Interviewer: What surface of the target does the binder cover?

Designer: A largely helical patch on a bacterial disulfide reductase, where an exposed tryptophan sits among small nonpolar residues and arginines. The binder is a nanobody. All structures and binding effects here come from computation, and none from measurement.

Interviewer: The target sequence is: MTRPVRILYCHCAYARVVPEKVKEEVLQKLSESGVAFDAVADLCEMSARRDPALQRIAEAGAVKIAACYPRAVRWLFSAGQAPLQEGVEVLNMRVESADSVVNSLLGEGSPQEVKS

The starting nanobody, numbered sequentially rather than by an antibody scheme, is: QVQLVETGGGLVQPGGSLRLSCAASGFTFSESDMGWARQVPGKGLEWVSYIAPDGGALYQDSVKGRFTISRDNAKSTVYLQMNSLKPEDTAVYYCATLQGYGDGYYGELSWGQGTQVTVSS

In silico complex, binder last:
């Protein structure tokens, strides 16, 4: 059984609205944490192309997403015909420190281990 | 009841400009997230641009630098200024807002009827 998406990091490669230092530090710290996470280049581009991965992410339920504008992220998922559930948390890398974002991503108990 | 009405579409030559307008009613416009999507002939609907209540904007990469989204809260209107138009911009353009269940921005988009933009020599 493939693991559900629990932590999603958006690099915002094309939108470029997130400070470079913050997003790079978040990615580095997530990579060093030992906790499984998924990464995407840019949710804006995924929404524009209606990438099927949006549906898989939305179906995961209690996913935590590090990205730009929380309300914009919800808008983008809905525009991609994959509206996010109410319990989804979006962390705003535009205004939060990298440490704050990472602590929130990891701090409500570690995501369940991915079994191989 | 949410109503969104797009105007300003038409036929334009490559390199030309158009300004789309979306008149909104039936919700608190000044607190809403607005955006544009387009339906390219023979392809699915694709997101184009987004604007937050405070004016923060996002664009898909293919239109960045050519399109500008803006809003006038006093007129409950969102705009899309389209410059340097290309044949691949030909589409029906739809205005949209996100309506949530109860109190939030959780749910499906509400769409307008669309306005045709055709870029052709």
């Amino acid at each position: 059984m493939t693991r559900p998406v629990r932590i999603l990091y958006c690099h915002c490669a094309y939108a470029r609205v997130v400070p470079e230092k913050v997003k790079e530090e978040v990615l580095q710290k997530l990579s060093e944490s030992g906790v499984a996470f998924d990464a995407v280049a840019d949710l804006c581009e995924m929404s524009a192309r209606r990438d099927p991965a949006l549906q898989r992410i939305a179906e995961a339920g209690a996913v935590k997403i590090a990205a730009c504008y929380p309300r914009a992220v919800r808008w983008l998922f809905s525009a991609g015909q994959a509206p996010l559930q109410e319990g989804v948390e979006v962390l705003n890398m535009r205004v939060e420190s990298a440490d704050s974002v990472v602590n929130s991503l990891l701090g409500e108990g570690s995501p369940q281990e991915v079994k191989s | 009841q949410v109503q969104l009405v797009e105007t300003g579409g038409g036929l334009v030559q490559p390199g030309g400009s158009l300004r789309l307008s979306c008149a909104a009613s039936g919700f608190t416009f000044s607190e809403s997230d607005m955006g544009w999507a387009r339906q390219v002939p023979g392809k699915g609907l694709e997101w184009v641009s987004y604007i937050a209540p405070d004016g923060g904007a996002l664009y898909q990469d293919s239109v960045k630098g050519r399109f500008t989204i803006s809003r006038d809260n006093a007129k409950s209107t969102v705009y899309l200024q389209m410059n340097s138009l290309k044949p691949e911009d030909t589409a029906v353009y739809y205005c949209a807002t996100l309506q949530g269940y109860g109190d939030g921005y959780y749910g499906e988009l509400s769409w307008g009827q669309g306005t045709q933009v055709t870029v052709s020599s």

How do they meet?

Designer: The binder's Trp47, Tyr50, Ala96, Leu98 and Leu109 surround the target's Trp75, while its Asp33 forms a salt bridge with the target's Arg71.

Interviewer: The first candidate puts phenylalanine in place of both Tyr105 and Leu109 in the binder's CDR3 loop. Tyr105 has no lasting contact, while Leu109 rests against the target's Trp75, Ser78 and Ala79. Does the binder hold on any differently?

Designer: Yes, it is predicted to lose hold, and its placement becomes uncertain. A rigid ring may fit that helix less well than leucine, though either edit could be responsible.

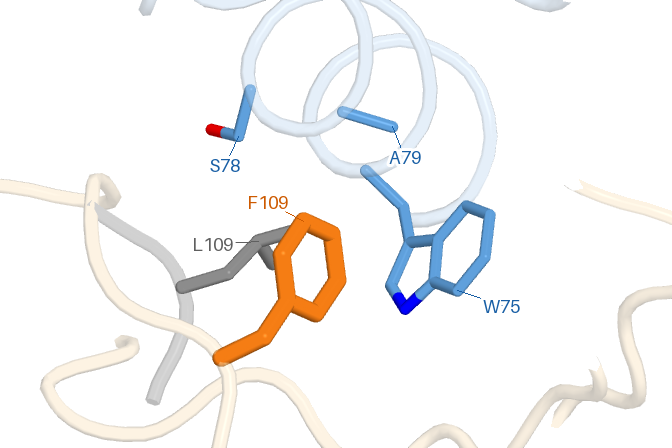
Phenylalanine in place of Leu109 beside the target's Trp75, Ser78 and Ala79, with the old side chain gray, the new orange and the target blue. These views use one predicted model apiece and draw its polar contacts as dashes; the text counts only contacts that most of the models share.

Interviewer: What's the likely effect of glutamine in place of Pro53, glutamate in place of Asp54 and methionine in place of Ala57, all in CDR2? Only Pro53 has a steady contact, with the target's Arg71.

Designer: Likely a loss in binding, with no reliable docking. Proline restricts the backbone, so glutamine may loosen the loop.

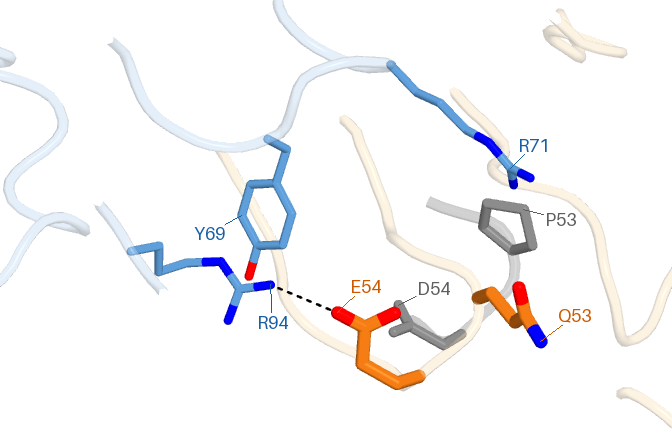
Glutamine in place of Pro53 and glutamate in place of Asp54, with the target's Tyr69, Arg71 and Arg94.

Interviewer: Take valine in place of Leu58, which lies against the target's Val17 and Cys44, with tryptophan in place of Tyr105. Is that predicted to be the better binder?

Designer: No, predicted far worse, with no settled position. Valine may fall short of that nonpolar patch, or tryptophan may crowd CDR3.

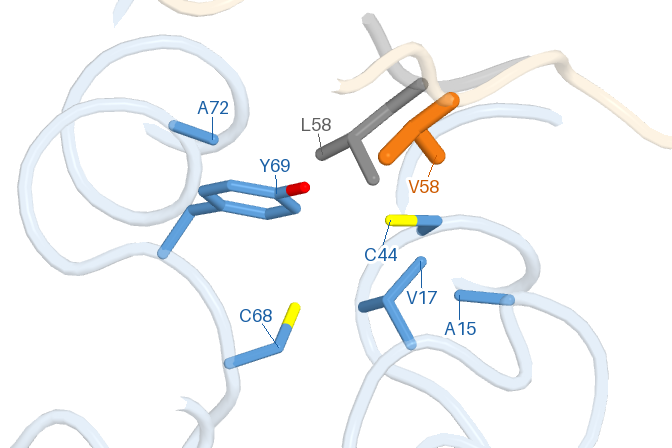
Valine in place of Leu58, near the target's Val17, Cys44, Tyr69 and Ala72.

Interviewer: The backbone of CDR1's Glu31 hydrogen-bonds to the target's Arg71. If the current lead acquires aspartate in place of Glu31 and glutamate in place of the noncontacting Asp54, which way would binding move?

Designer: Downward, most likely, and the docking is doubtful. Both edits preserve charge, and the contacts offer no explanation.

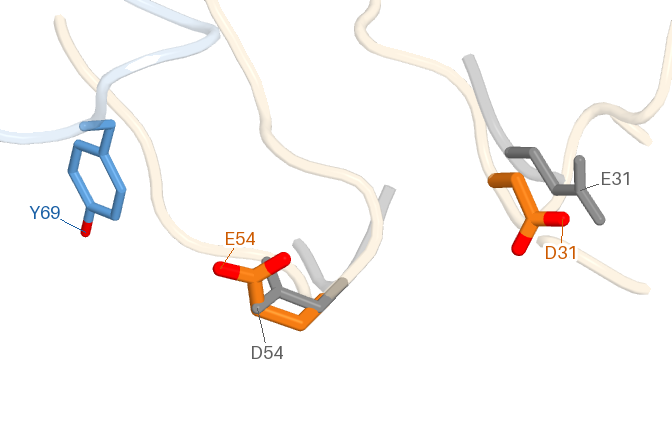
Aspartate in place of Glu31 and glutamate in place of Asp54, with the target's Tyr69.

Interviewer: Tell me whether methionine in place of Ala57 and leucine in place of CDR3's Gln99 affect binding. Neither original residue touches the target consistently.

Designer: They seem to: predicted binding improves, and this becomes the current lead. Met57 grazes the target's Tyr69, while Leu99 stays clear. The binder's Asp33 gains contact with Trp75 and its Lys64 a hydrogen bond to Ala15's backbone, though its Tyr106 leaves Arg74. The pair may help indirectly, by reseating the loops.

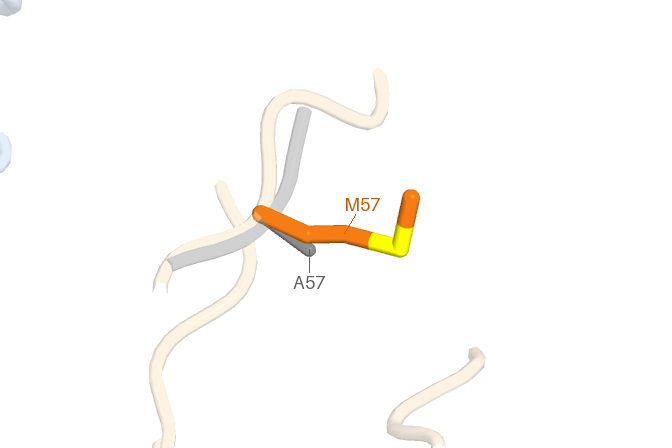
Methionine in place of Ala57, with no target residue close enough to draw.

Interviewer: On that lead, swap in aspartate in place of Glu31, glutamine in place of Pro53 and glutamate in place of Asp54. The first two positions meet the target's Arg71. Does the hold change?

Designer: Yes, it is predicted to weaken greatly, leaving no dependable arrangement. Losing the proline is again a plausible cause.

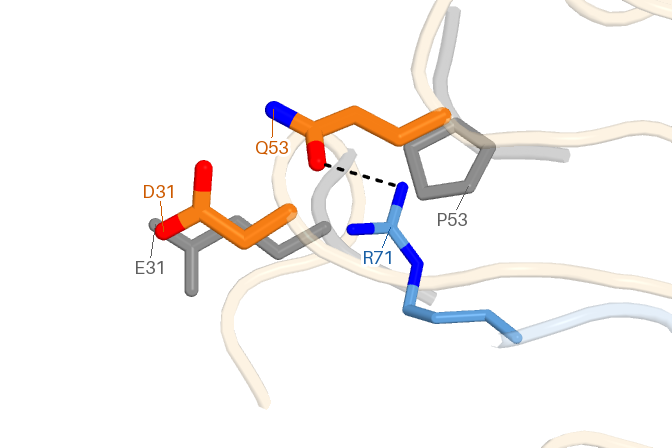
Aspartate in place of Glu31 and glutamine in place of Pro53, with the target's Arg71.

Interviewer: What's the likely effect of just aspartate in place of Glu31 and glutamine in place of Pro53, those same neighbors of Arg71?

Designer: Likely a large loss, again without a trustworthy placement. So the drop doesn't require the edit at 54. Every candidate with Gln53 has fallen behind, although it never appears alone.

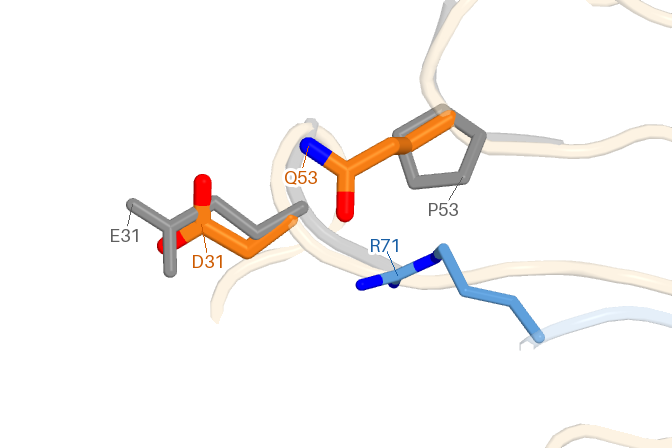
Aspartate in place of Glu31 and glutamine in place of Pro53, overlaid on the earlier pose beside the target's Arg71.

Interviewer: In CDR3, Leu98 now brushes the target's Trp75 and Ser78, and Tyr106 leans on its Pro83. Is isoleucine in place of both predicted to bind better?

Designer: No, predicted far worse, and the docking is unresolved. Isoleucine is nonpolar too, but it branches next to the backbone and may distort the loop.

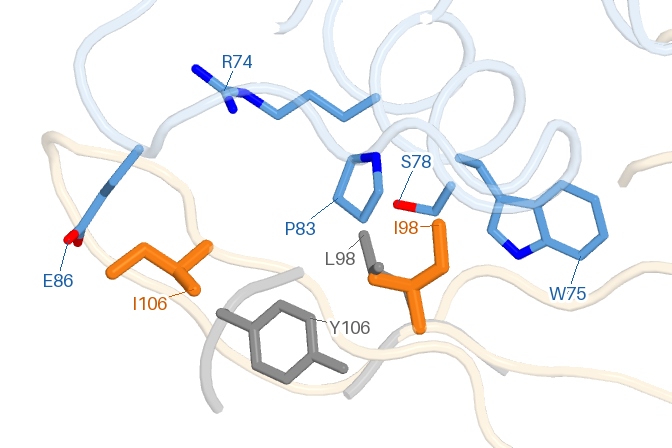
Isoleucine in place of Leu98 and Tyr106, overlaid on the earlier pose near the target's Trp75, Ser78 and Pro83.

Interviewer: The binder's Gly35 skims the target's Trp75, and its Gly56 skims Tyr69. With threonine in place of Gly35 and asparagine in place of Gly56, where would binding go?

Designer: Sharply downward, most likely, with no clear position on the target. These glycines may provide clearance, or backbone angles that other residues resist.

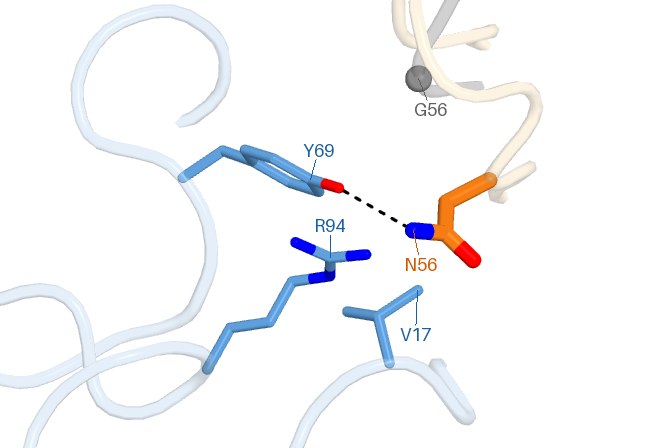
Asparagine in place of Gly56, with the target's Val17, Tyr69 and Arg94.

Interviewer: Tell me whether aspartate in place of Glu31, glycine in place of Ala52 and glutamate in place of Asp54 affect binding. Of these, only Glu31 engages the target, through its backbone bond to Arg71.

Designer: They seem to: predicted binding improves greatly, making this the current lead. Asp31 keeps that bond, Gly52 and Glu54 form no stable contacts, and the binder's Asp33 loses a backbone hydrogen bond to Trp75. The contacts don't explain the gain. Glycine may let CDR2 relax, but the earlier candidate with only the two acidic edits also lacked Met57 and Leu99, so Gly52 can't take sole credit.

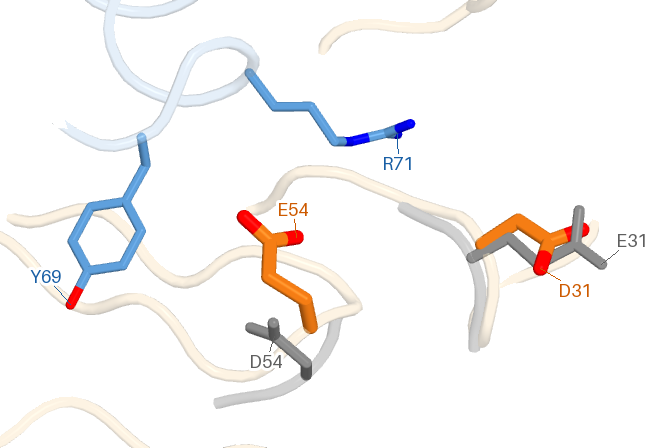
Aspartate in place of Glu31 and glutamate in place of Asp54, with the target's Tyr69 and Arg71.

Interviewer: Now swap in aspartate in place of Gly56, near the target's Tyr69, and isoleucine in place of Ala96 and Leu109, both against its Trp75. Does the binder hold differently?

Designer: Yes, much more weakly in the prediction. Asp56 presses on Tyr69 and Ile96 still meets Trp75, but Ile109 keeps only Ser78, losing Trp75 and Ala79. The binder's Asp33 also leaves Trp75, and its Gly107 loses a backbone hydrogen bond to Ser78. Branching may spoil the fit around the tryptophan.

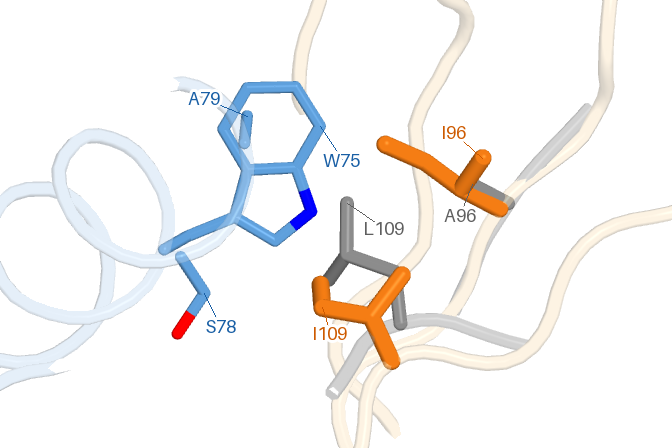
Isoleucine in place of Ala96 and Leu109, with the target's Trp75, Ser78 and Ala79.

Interviewer: What's the likely effect of glutamate in place of Asp31, threonine in place of Met57 and tyrosine in place of CDR3's Gly100? Asp31 bonds to Arg71, Met57 grazes Tyr69, and Gly100 has no regular partner.

Designer: Likely a loss. The first two contacts persist and Tyr100 lightly touches Arg71, so the interface gives no obvious reason.

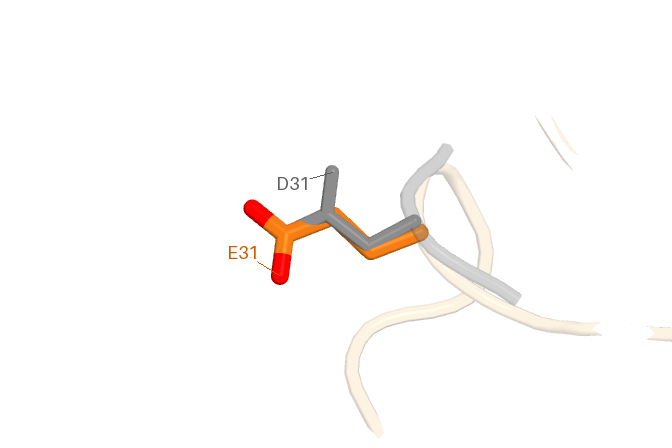
Glutamate in place of Asp31, with no target residue close enough to draw.

Interviewer: Consider valine in place of Ala96, threonine in place of Tyr105 and proline in place of Gly107. The originals meet the target's Trp75, Glu86 (lightly) and Ser78, respectively. Is this predicted to bind better?

Designer: No, predicted far worse. Val96 and Thr105 keep their partners, but Pro107 loses the Ser78 bond and merely brushes Glu86. The binder's Asp33, Asp61 and Lys64 lose contacts with Trp75, Tyr14 and Ala15, respectively. Proline stiffens the backbone and has no amide hydrogen to donate, which may contribute.

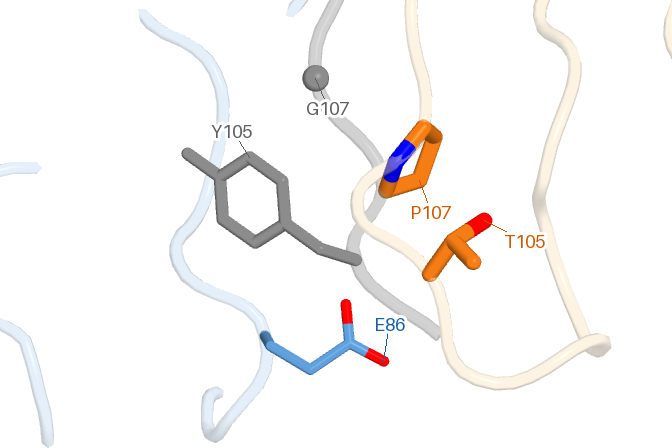
Threonine in place of Tyr105 and proline in place of Gly107 near the target's Glu86, with the old binder overlaid on the new pose.

Interviewer: The binder's Leu58 now nestles among Val17, Cys44, Tyr69 and Ala72, while its Tyr105 skims Glu86. With histidine in place of Leu58 and leucine in place of Tyr105, which way would binding move?

Designer: Steeply downward, most likely, with no convincing docking. Histidine may be too polar where valine was too short. Both candidates also replace Tyr105, however, so the cause stays open.

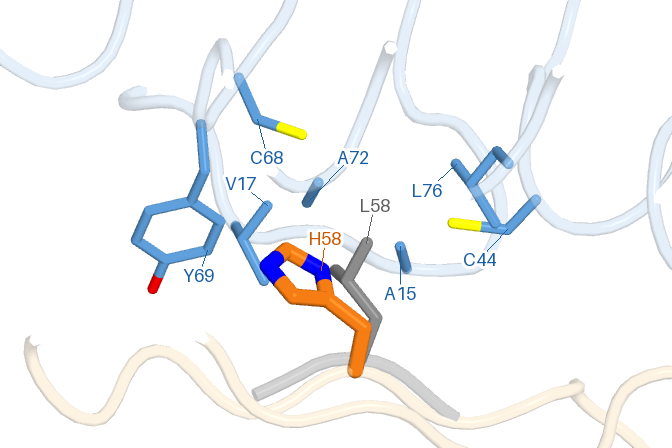
Histidine in place of Leu58, overlaid on the earlier pose among the target's Val17, Cys44, Tyr69 and Ala72.

Interviewer: Tell me whether phenylalanine in place of Gly56, beside the target's Tyr69, and leucine in place of Gly107, bonded to its Ser78, affect binding.

Designer: They seem to: predicted binding weakens greatly, and the binder shifts. Phe56 lies against Ala15, Val17, Cys68, Tyr69 and Ala72, Leu107 trades Ser78 for Arg74, and Glu54 gains a salt bridge to Arg94. But the binder's Asp33 leaves Trp75, its Trp47 leaves Cys44 and its Leu58 leaves Val17. The added bulk probably makes new contacts at the expense of established ones.

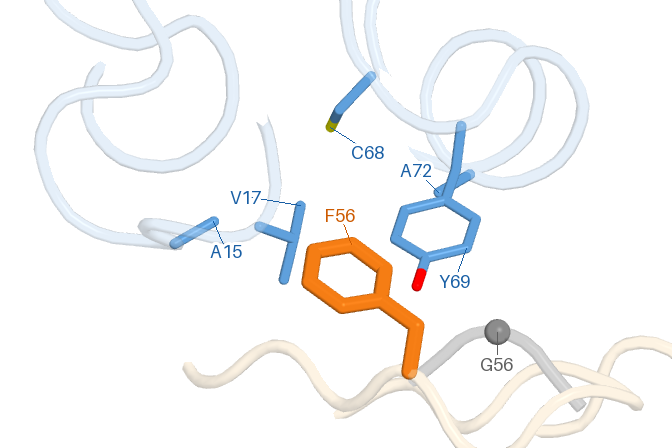
Phenylalanine in place of Gly56, with the target's Ala15, Val17, Cys68, Tyr69 and Ala72.

Interviewer: Swap in aspartate in place of Leu98, which rests on the target's Trp75, and glutamate in place of CDR3's Tyr101, which rests on its Arg71. Does the hold change?

Designer: Yes, it is predicted to loosen drastically, with no credible placement. Acids might seem suited to the nearby arginines, but these positions probably need to supply a shaped, largely nonpolar surface.

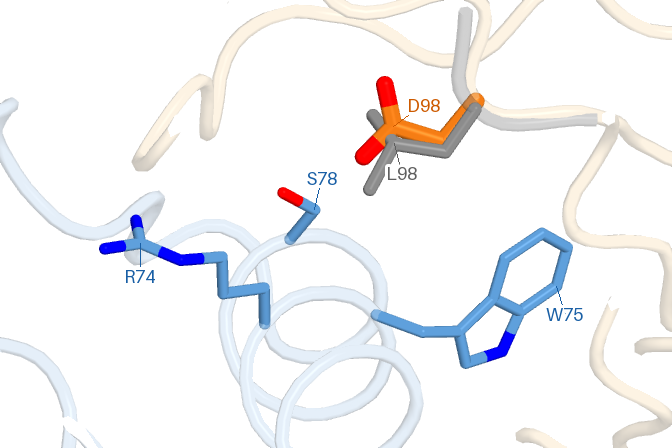
Aspartate in place of Leu98, overlaid on the earlier pose near the target's Arg74, Trp75 and Ser78.

Interviewer: Which design comes out best?

Designer: The one carrying Asp31, Gly52, Glu54, Met57 and Leu99. It is predicted to bind far better than the start, with moderate confidence in its interface. Its sequence is: QVQLVETGGGLVQPGGSLRLSCAASGFTFSDSDMGWARQVPGKGLEWVSYIGPEGGMLYQDSVKGRFTISRDNAKSTVYLQMNSLKPEDTAVYYCATLLGYGDGYYGELSWGQGTQVTVSS

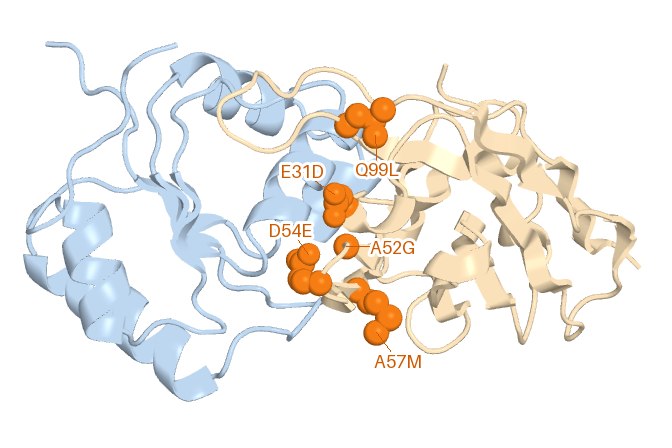
The whole final complex, with the target pale blue, the binder pale orange and side chains that differ from the start as orange spheres.

Interviewer: So what does this target want from a binder?

Designer: The predictions favor a close fit around the target's Trp75, made by the binder's aromatic Trp47 and Tyr50, small Ala96, and leucines at 98 and 109. The target's Arg71 suits an acid at 33, flanked by Pro53, Tyr101 and the backbone of 31. Leu58 covers the nonpolar patch at Val17 and Cys44, Gly107's backbone bonds to Ser78, and the framework's Asp61 and Lys64 hold the edge near Tyr14.

They disfavor side chains at glycines 35, 56 and 107, branching next to the backbone around Trp75, acids at 98 and 101, and replacing Pro53 or Tyr105. Because edits come in groups, each warning is an inference. The predicted gains come from edits at the margins that leave the central contacts largely in place.